Designing a nanobody against a Cerasibacillus DUF2922 protein

The target is a DUF2922 domain-containing protein from Cerasibacillus.

Target sequence: MKNLELKFKNVDGKIVTLSLEEPIEPIDPAEVNQVMEDIIAADAFTSKGGGLVEKYSAQITERYVQQIELT

Starting nanobody, numbered sequentially along the chain: QVQLQESGGGLVQAGGSLRLSCAASGSSSIIKNMGWYRQAPGKQREFVAISVHSLINYAGSVKGRFTISRDNAKNTVYLQMNSLEPEDTAVYYCNVVLNRVHYWGQGTQVTVSA

Backbone model:
């Protein structure tokens, strides 16, 4: 399962991450950039250190889980 | 020029439910950023819920009780309000963000009686 992580700086300069599960691939960097700009413009995603004011980075993460049977 | 028309407000007893709708017109493109704010008498307008593309956020006071959703084909956003409390009484405003400009509807009254 893959997650698209969108990282922003808030007013205090701290990094805030918004995450989307199972993003549609292939990832279009221009669309990601526009989504992040829209999030800033909406000004409705606040954090402990204030609103989101700057794009920081975006990345895909993938979690792998292997169960270890205990007996 | 975007025009917003809210509907679905009314009077409901505490614990009840209402569903608000807001249709956006006057834009040839799909509107990606739609949300809801509310203003109680004598208070400032406060954030309730927003959908930015596929990302959704709620004010803490409504999380778990309210659900925002969209019909992109109709440029319409909905707010399902469950477990309503008297403190939810307010005029509810639809909000659209287009080209970094916020557009507002005229509002729909929601009144929750004890």
């Amino acid at each position: 399962m893959k997650n698209l992580e969108l990282k922003f700086k808030n007013v205090d300069g701290k990094i805030v991450t918004l995450s989307l599960e199972e993003p549609i691939e292939p990832i279009d960097p221009a669309e990601v950039n526009q989504v992040m700009e829209d999030i800033i413009a909406a000004d409705a995603f606040t954090s402990k250190g204030g609103g989101l004011v700057e794009k920081y980075s975006a990345q895909i993460t993938e979690r792998y889980v292997q169960q270890i049977e205990l007996t | 020029q975007v025009q917003l028309q809210e509907s679905g407000g009314g009077l409901v007893q505490a614990g009840g439910s209402l569903r608000l709708s807001c249709a956006a017109s006057g834009s040839s493109s799909i509107i990606k950023n739609m949300g809801w704010y509310r203003q109680a008498p004598g208070k400032q307008r406060e954030f309730v819920a927003i959908s930015v593309h596929s990302l959704i956020n709620y004010a803490g006071s409504v999380k778990g009780r309210f659900t925002i959703s969209r019909d992109n084909a109709k440029n319409t956003v909905y707010l399902q309000m469950n477990s309503l409390e008297p403190e939810d009484t307010a005029v509810y405003y639809c909000n659209v963000v287009l080209n970094r400009v916020h557009y507002w509807g005229q509002g729909t009254q929601v009144t929750v009686s004890a």

All structures and binding effects described here are computed, and none has been measured.

Trial 1 makes N33S+L55I+N57Y, and the predicted consequence is preserved binding. Binder position 33 leaves target D38, while I55 keeps target L20 but trades I39 and F45 for V35. Binder Y57 still meets target F45, without the asparagine's hydrogen bond to the backbone of target A44. Gains and losses may cancel, and the starting design remains the parent sequence.

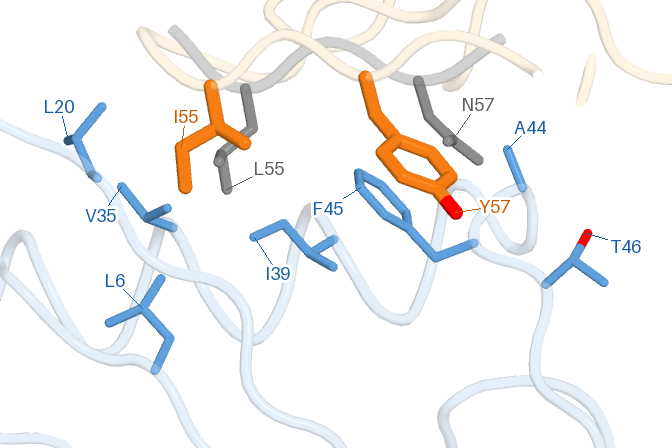
L55I+N57Y near target L20, V35, A44 and F45, with old side chains gray, new ones orange and target residues blue. Here and below, any dashes link polar atoms that lie close in one sampled model; only those that persist from model to model count as bonds in the text.

In trial 2, H53K+N57L+V97M likely disfavors complex formation, according to the prediction. The variant cannot be placed reliably on the target. Leucine cannot reproduce an asparagine's side-chain hydrogen bond, which may matter beside target A44, but no edit can be singled out.

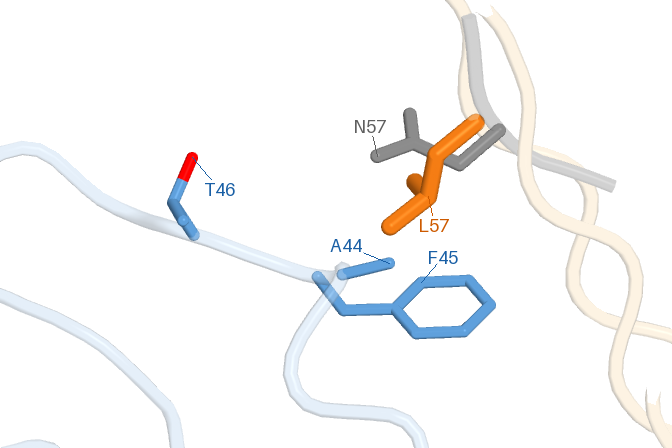
N57L, overlaid on the parent's pose, near target A44, F45 and T46.

Trial 3 tests I56T, and what it does to predicted binding is leave it about as is. Binder I56, in CDR2, only grazes target F45, so there may be little to lose, although the variant's placement is uncertain. The edit is not kept.

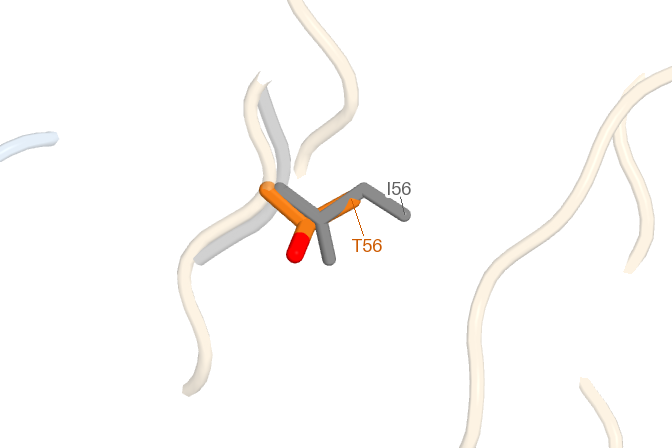
I56T, with no target residue near enough to draw.

Trial 4 makes N33E+V52I+L55Q, and the predicted consequence is weakened binding. No dependable bound structure emerges. Plausibly, binder E33 repels target D38, or polar Q55 suits target L20, I39 and F45 poorly, but neither effect is separable from that of V52I.

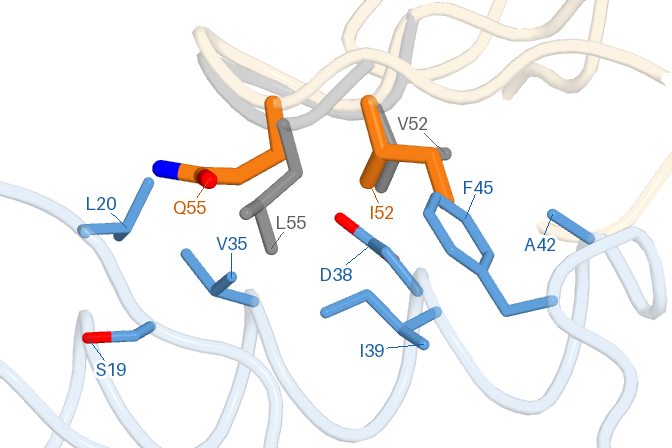
V52I+L55Q, overlaid on the parent's pose, near target L20, D38, I39 and F45.

In trial 5, I30P+H53D+L55I is expected to leave complex formation about unaffected. Binder position 30 has no lasting contact before or after. D53 keeps target V35 but loses the histidine's hydrogen bond to target D38, which binder V52 also leaves, and I55 retains only target F45. These losses do not explain the neutral result, and the parent sequence stands.

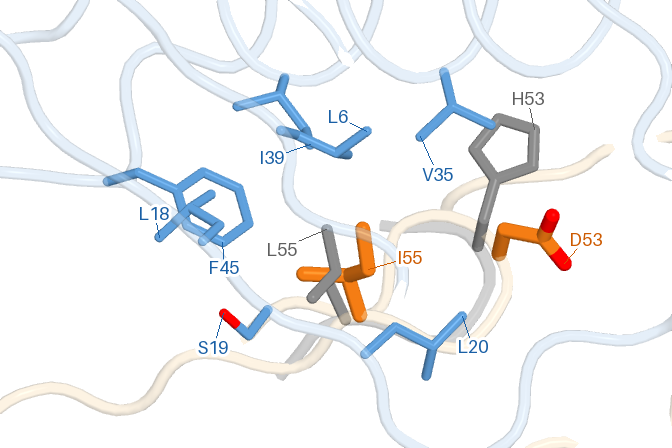
H53D+L55I beside target L20, V35, I39 and F45.

Trial 6 tests N33S alone, and what it does to predicted binding is strengthen it greatly. The CDR1 asparagine rests against target D38, on a helix, whereas serine hardly reaches it. Binder L55 also gains target L18. The smaller side chain may relieve crowding and let the neighboring loop settle. N33S enters the parent sequence.

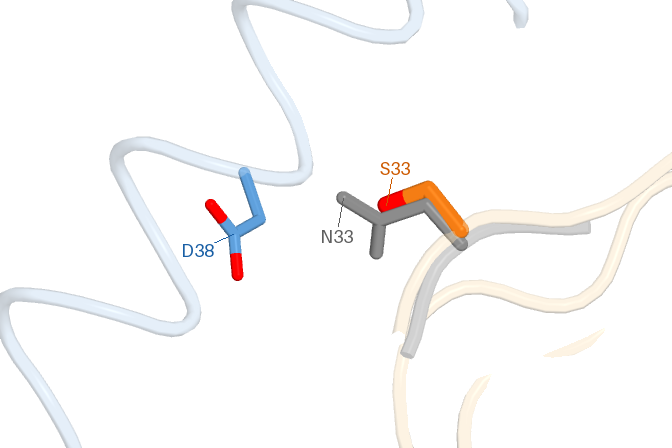
N33S beside target D38.

Trial 7 makes H53D+L55I+L98Q, and the predicted consequence is greatly weakened binding. Binder D53 loses the hydrogen bond to target D38, and I55 keeps target F45 but exchanges L18, L20 and I39 for L6. Binder S54 gains target L20, while position 98 stays clear of the interface. Charge repulsion or poorer packing could contribute, yet H53D+L55I is tolerated in trial 5, so the accompanying sequence seems to matter.

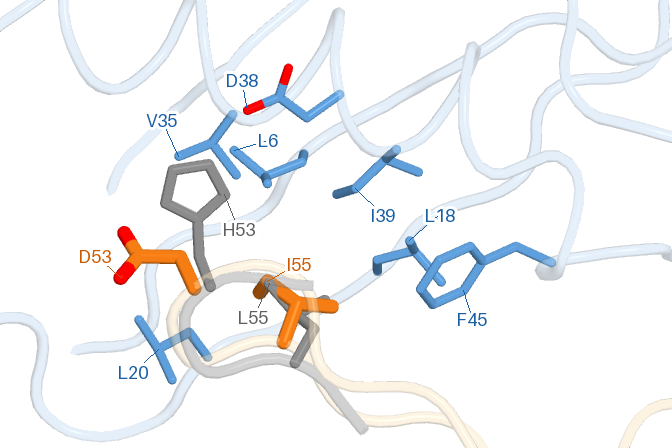
H53D+L55I among target L6, L18, L20, D38, I39 and F45.

In trial 8, V52K is predicted to strongly disfavor complex formation. Binder V52 lies against target D38, I39 and F45, and the lysine variant has no trustworthy placement. Despite the nearby acid, this largely hydrophobic site probably cannot house a long, charged side chain.

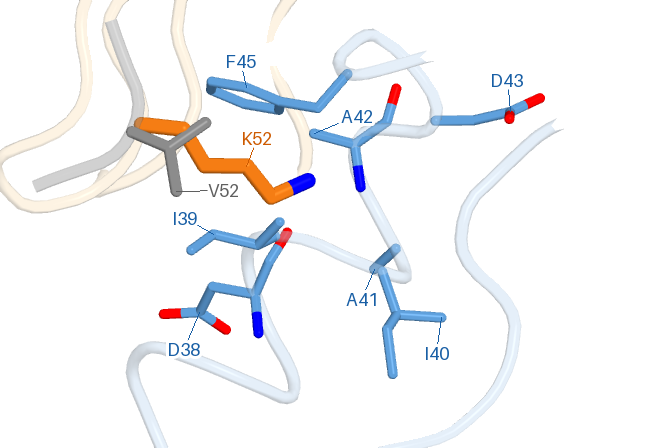
V52K, overlaid on the parent's pose, near target D38, I39, A42 and F45.

Trial 9 tests V97S, and what it does to computed binding is weaken it sharply. In CDR3, valine covers target A41, while serine only brushes it, and binder R100 loses its packing there too. The alanine's methyl group appears to need a nonpolar partner.

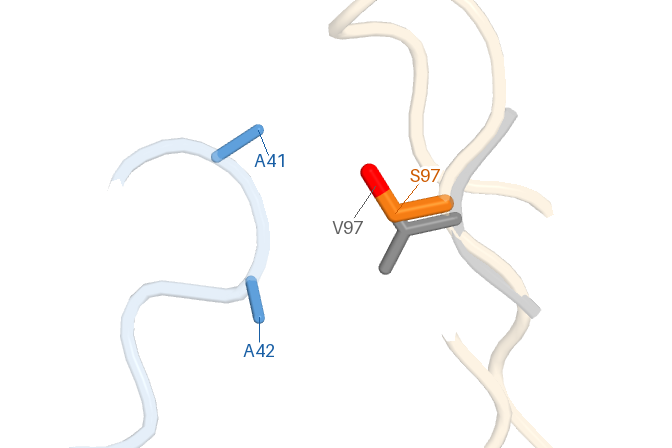
V97S beside target A41 and A42.

Trial 10 makes R100M, and the predicted consequence is much weaker binding. In this parent sequence, binder R100 forms a salt bridge with target E37 and leans on target A41. Methionine is long but uncharged, so it forfeits the bridge, and it scarcely meets A41. Either loss could contribute.

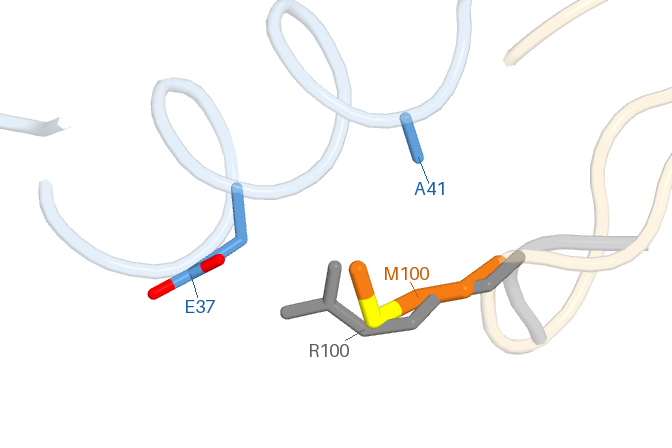
R100M beside target E37 and A41.

In trial 11, V52I is expected to strongly disfavor complex formation. Isoleucine keeps target I39 and F45, but both it and binder H53 lose target D38. A new hydrogen bond from binder Y37 to the backbone of target A42 does not compensate. Together with V52K, this suggests a site with little room beyond valine.

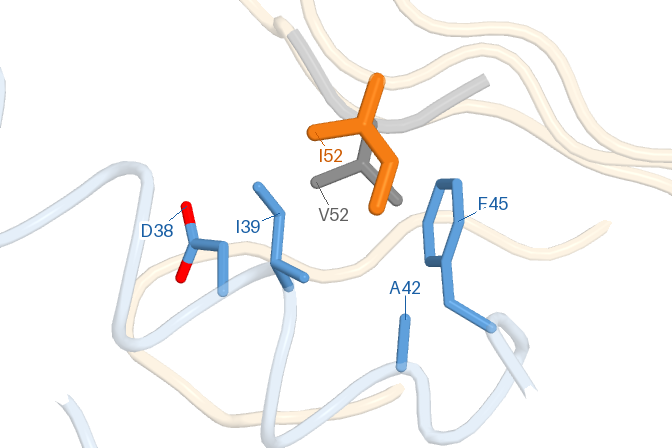
V52I among target D38, I39, A42 and F45.

Trial 12 tests K32Y, and what it does to predicted binding is strengthen it. The CDR1 lysine only skims target D38, whereas tyrosine lies along target E31, Q34 and V35 and hydrogen-bonds to E31. This broader coverage of the helix seems to outweigh binder H53 losing target D38 and binder L55 losing target I39. K32Y joins N33S in the parent sequence.

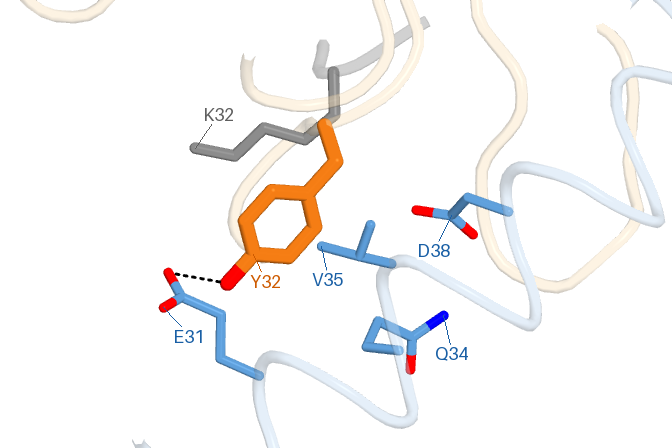
K32Y beside target E31, Q34, V35 and D38.

Trial 13 makes N57Y, and the predicted consequence is greatly weakened binding. Tyrosine touches target A44 and F45 and hydrogen-bonds to target T46, but the bond to the A44 backbone disappears, and binder L55 loses target F45. The compact amide appears to fit better than the ring. Other edits may mask this cost in trial 1.

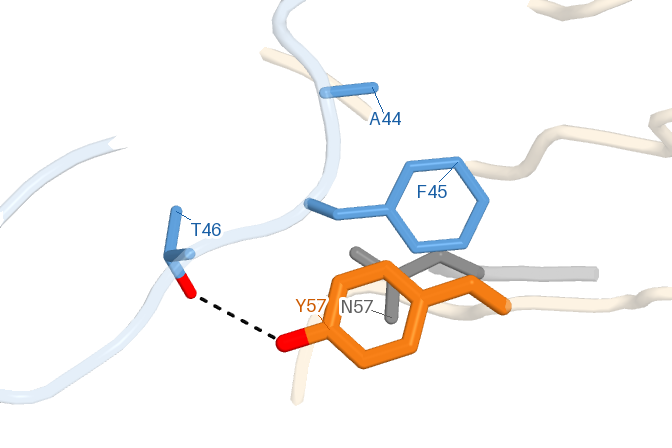
N57Y beside target A44, F45 and T46.

In trial 14, L55T likely disfavors complex formation, as modelled. Threonine keeps target F45 and picks up I39, but gives up L18 and L20 on a target strand. A shorter, more polar side chain probably spans this hydrophobic patch less well.

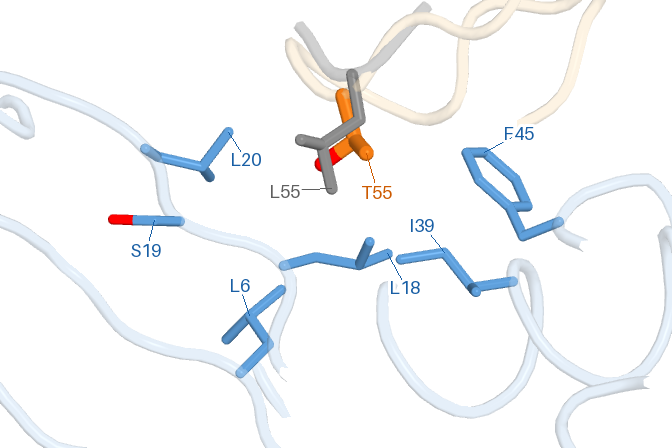
L55T among target L18, L20, I39 and F45.

Trial 15 tests H53G+S54E+L55I, and what it does to predicted binding is strengthen it. Binder G53 nearly releases target V35, which binder V52 now reaches. Where S54 only grazes target L20, E54 rests on target L20 and I24 and hydrogen-bonds to the I24 backbone. I55 keeps target L20 and F45, swapping L18 for L6 and I39, while binder Y32 loses its hydrogen bond to target E31. Glycine may let CDR2 rearrange, but the credit belongs to the set, and all three edits enter the parent sequence.

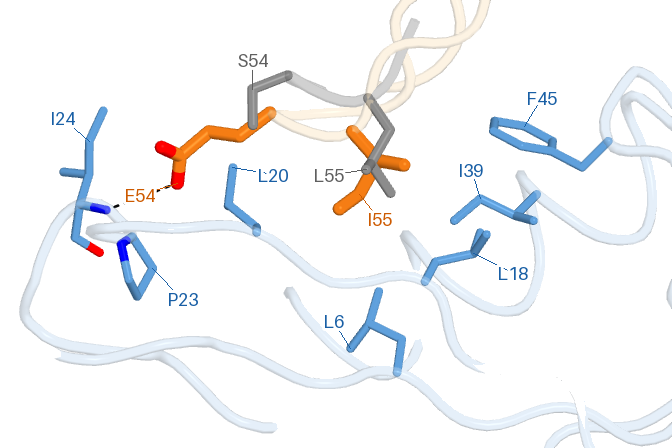
S54E+L55I among target L6, L20, I24, I39 and F45.

Trial 16 makes Y32S+I50V+H102F, and the predicted consequence is much weaker binding. The bound arrangement is uncertain, leaving only the old contacts as clues. The edits remove the ring lying on target E31, Q34 and V35, shorten a side chain on target A44 and F45, and replace the histidine bonded to the backbone of target A41. Any of these could be costly.

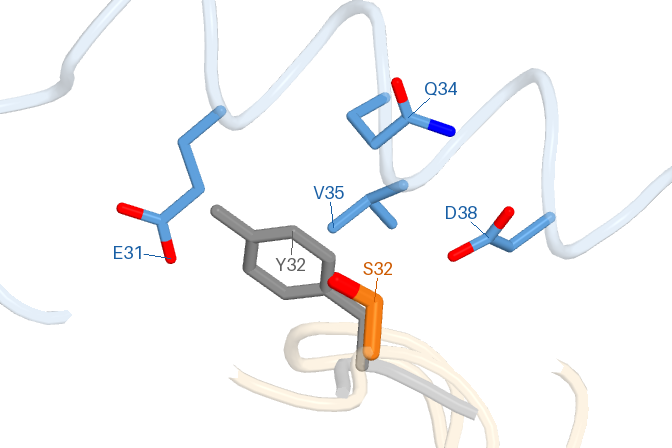
Y32S, overlaid on the parent's pose, near target E31, Q34, V35 and D38.

In trial 17, G53F+V97Y+H102I is predicted to strongly disfavor complex formation. Binder I102 loses the hydrogen bond to target A41, and neither it nor Y97 holds target A42. Binder F53 reaches target L20 and V35, but E54 loses target I24, and I55 trades target I39 for L18. Binder Y32 regains its bond to target E31. The losses in CDR2 and CDR3 apparently outweigh the gains, and the parent sequence stands.

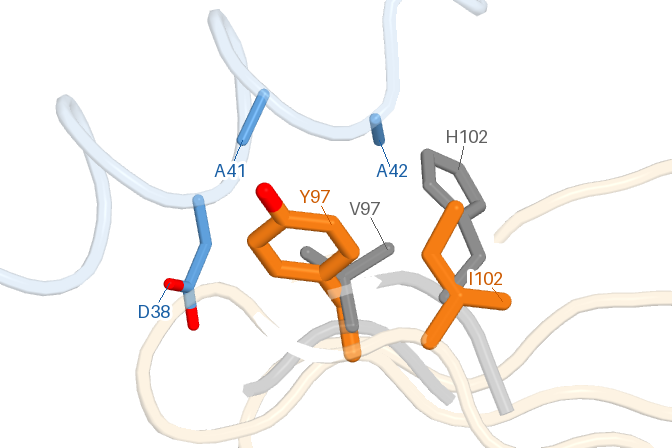
V97Y+H102I beside target D38, A41 and A42.

The best design overall comes from trial 15 and carries K32Y+N33S+H53G+S54E+L55I. It is predicted to bind far better than the start, with a confidently modelled interface.

Final sequence: QVQLQESGGGLVQAGGSLRLSCAASGSSSIIYSMGWYRQAPGKQREFVAISVGEIINYAGSVKGRFTISRDNAKNTVYLQMNSLEPEDTAVYYCNVVLNRVHYWGQGTQVTVSA

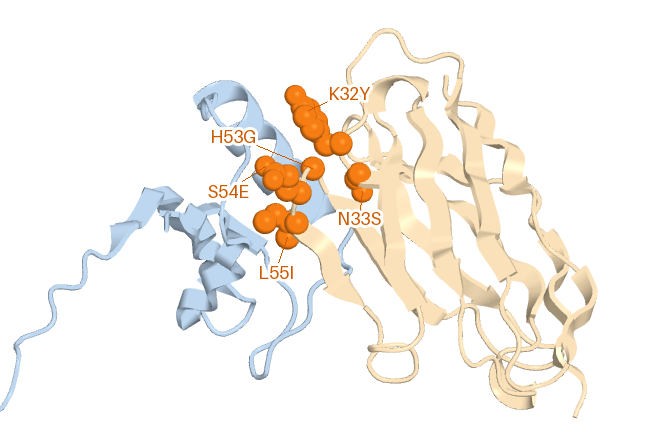
The final complex, with the target pale blue, the binder pale orange and side chains that differ from the start as orange spheres.

Against this target, the predictions favor a binder that covers the helical face from E31 to A42 and the adjoining hydrophobic patch of L6, L20, I39 and F45. In CDR1, they favor an aromatic Y32 along the helix beside a small S33. In CDR2, they favor a compact, nonpolar V52, a leucine or isoleucine at 55, and an N57 amide bonded to the backbone of target A44. G53, E54 and I55 are supported as a group, with E54 reaching the backbone of target I24. Binder F47 and I50 add nonpolar contact at target A44, though neither is tested alone.

In CDR3, the predictions favor a nonpolar V97 over target A41 and A42, a positive R100 near target E37 and, on evidence from combined edits only, a hydrogen-bonding H102. They argue against enlarging binder position 52, putting small polar residues at 55 or 97, removing the charge at 100, and trading hydrogen bonds to the target backbone for hydrophobic bulk.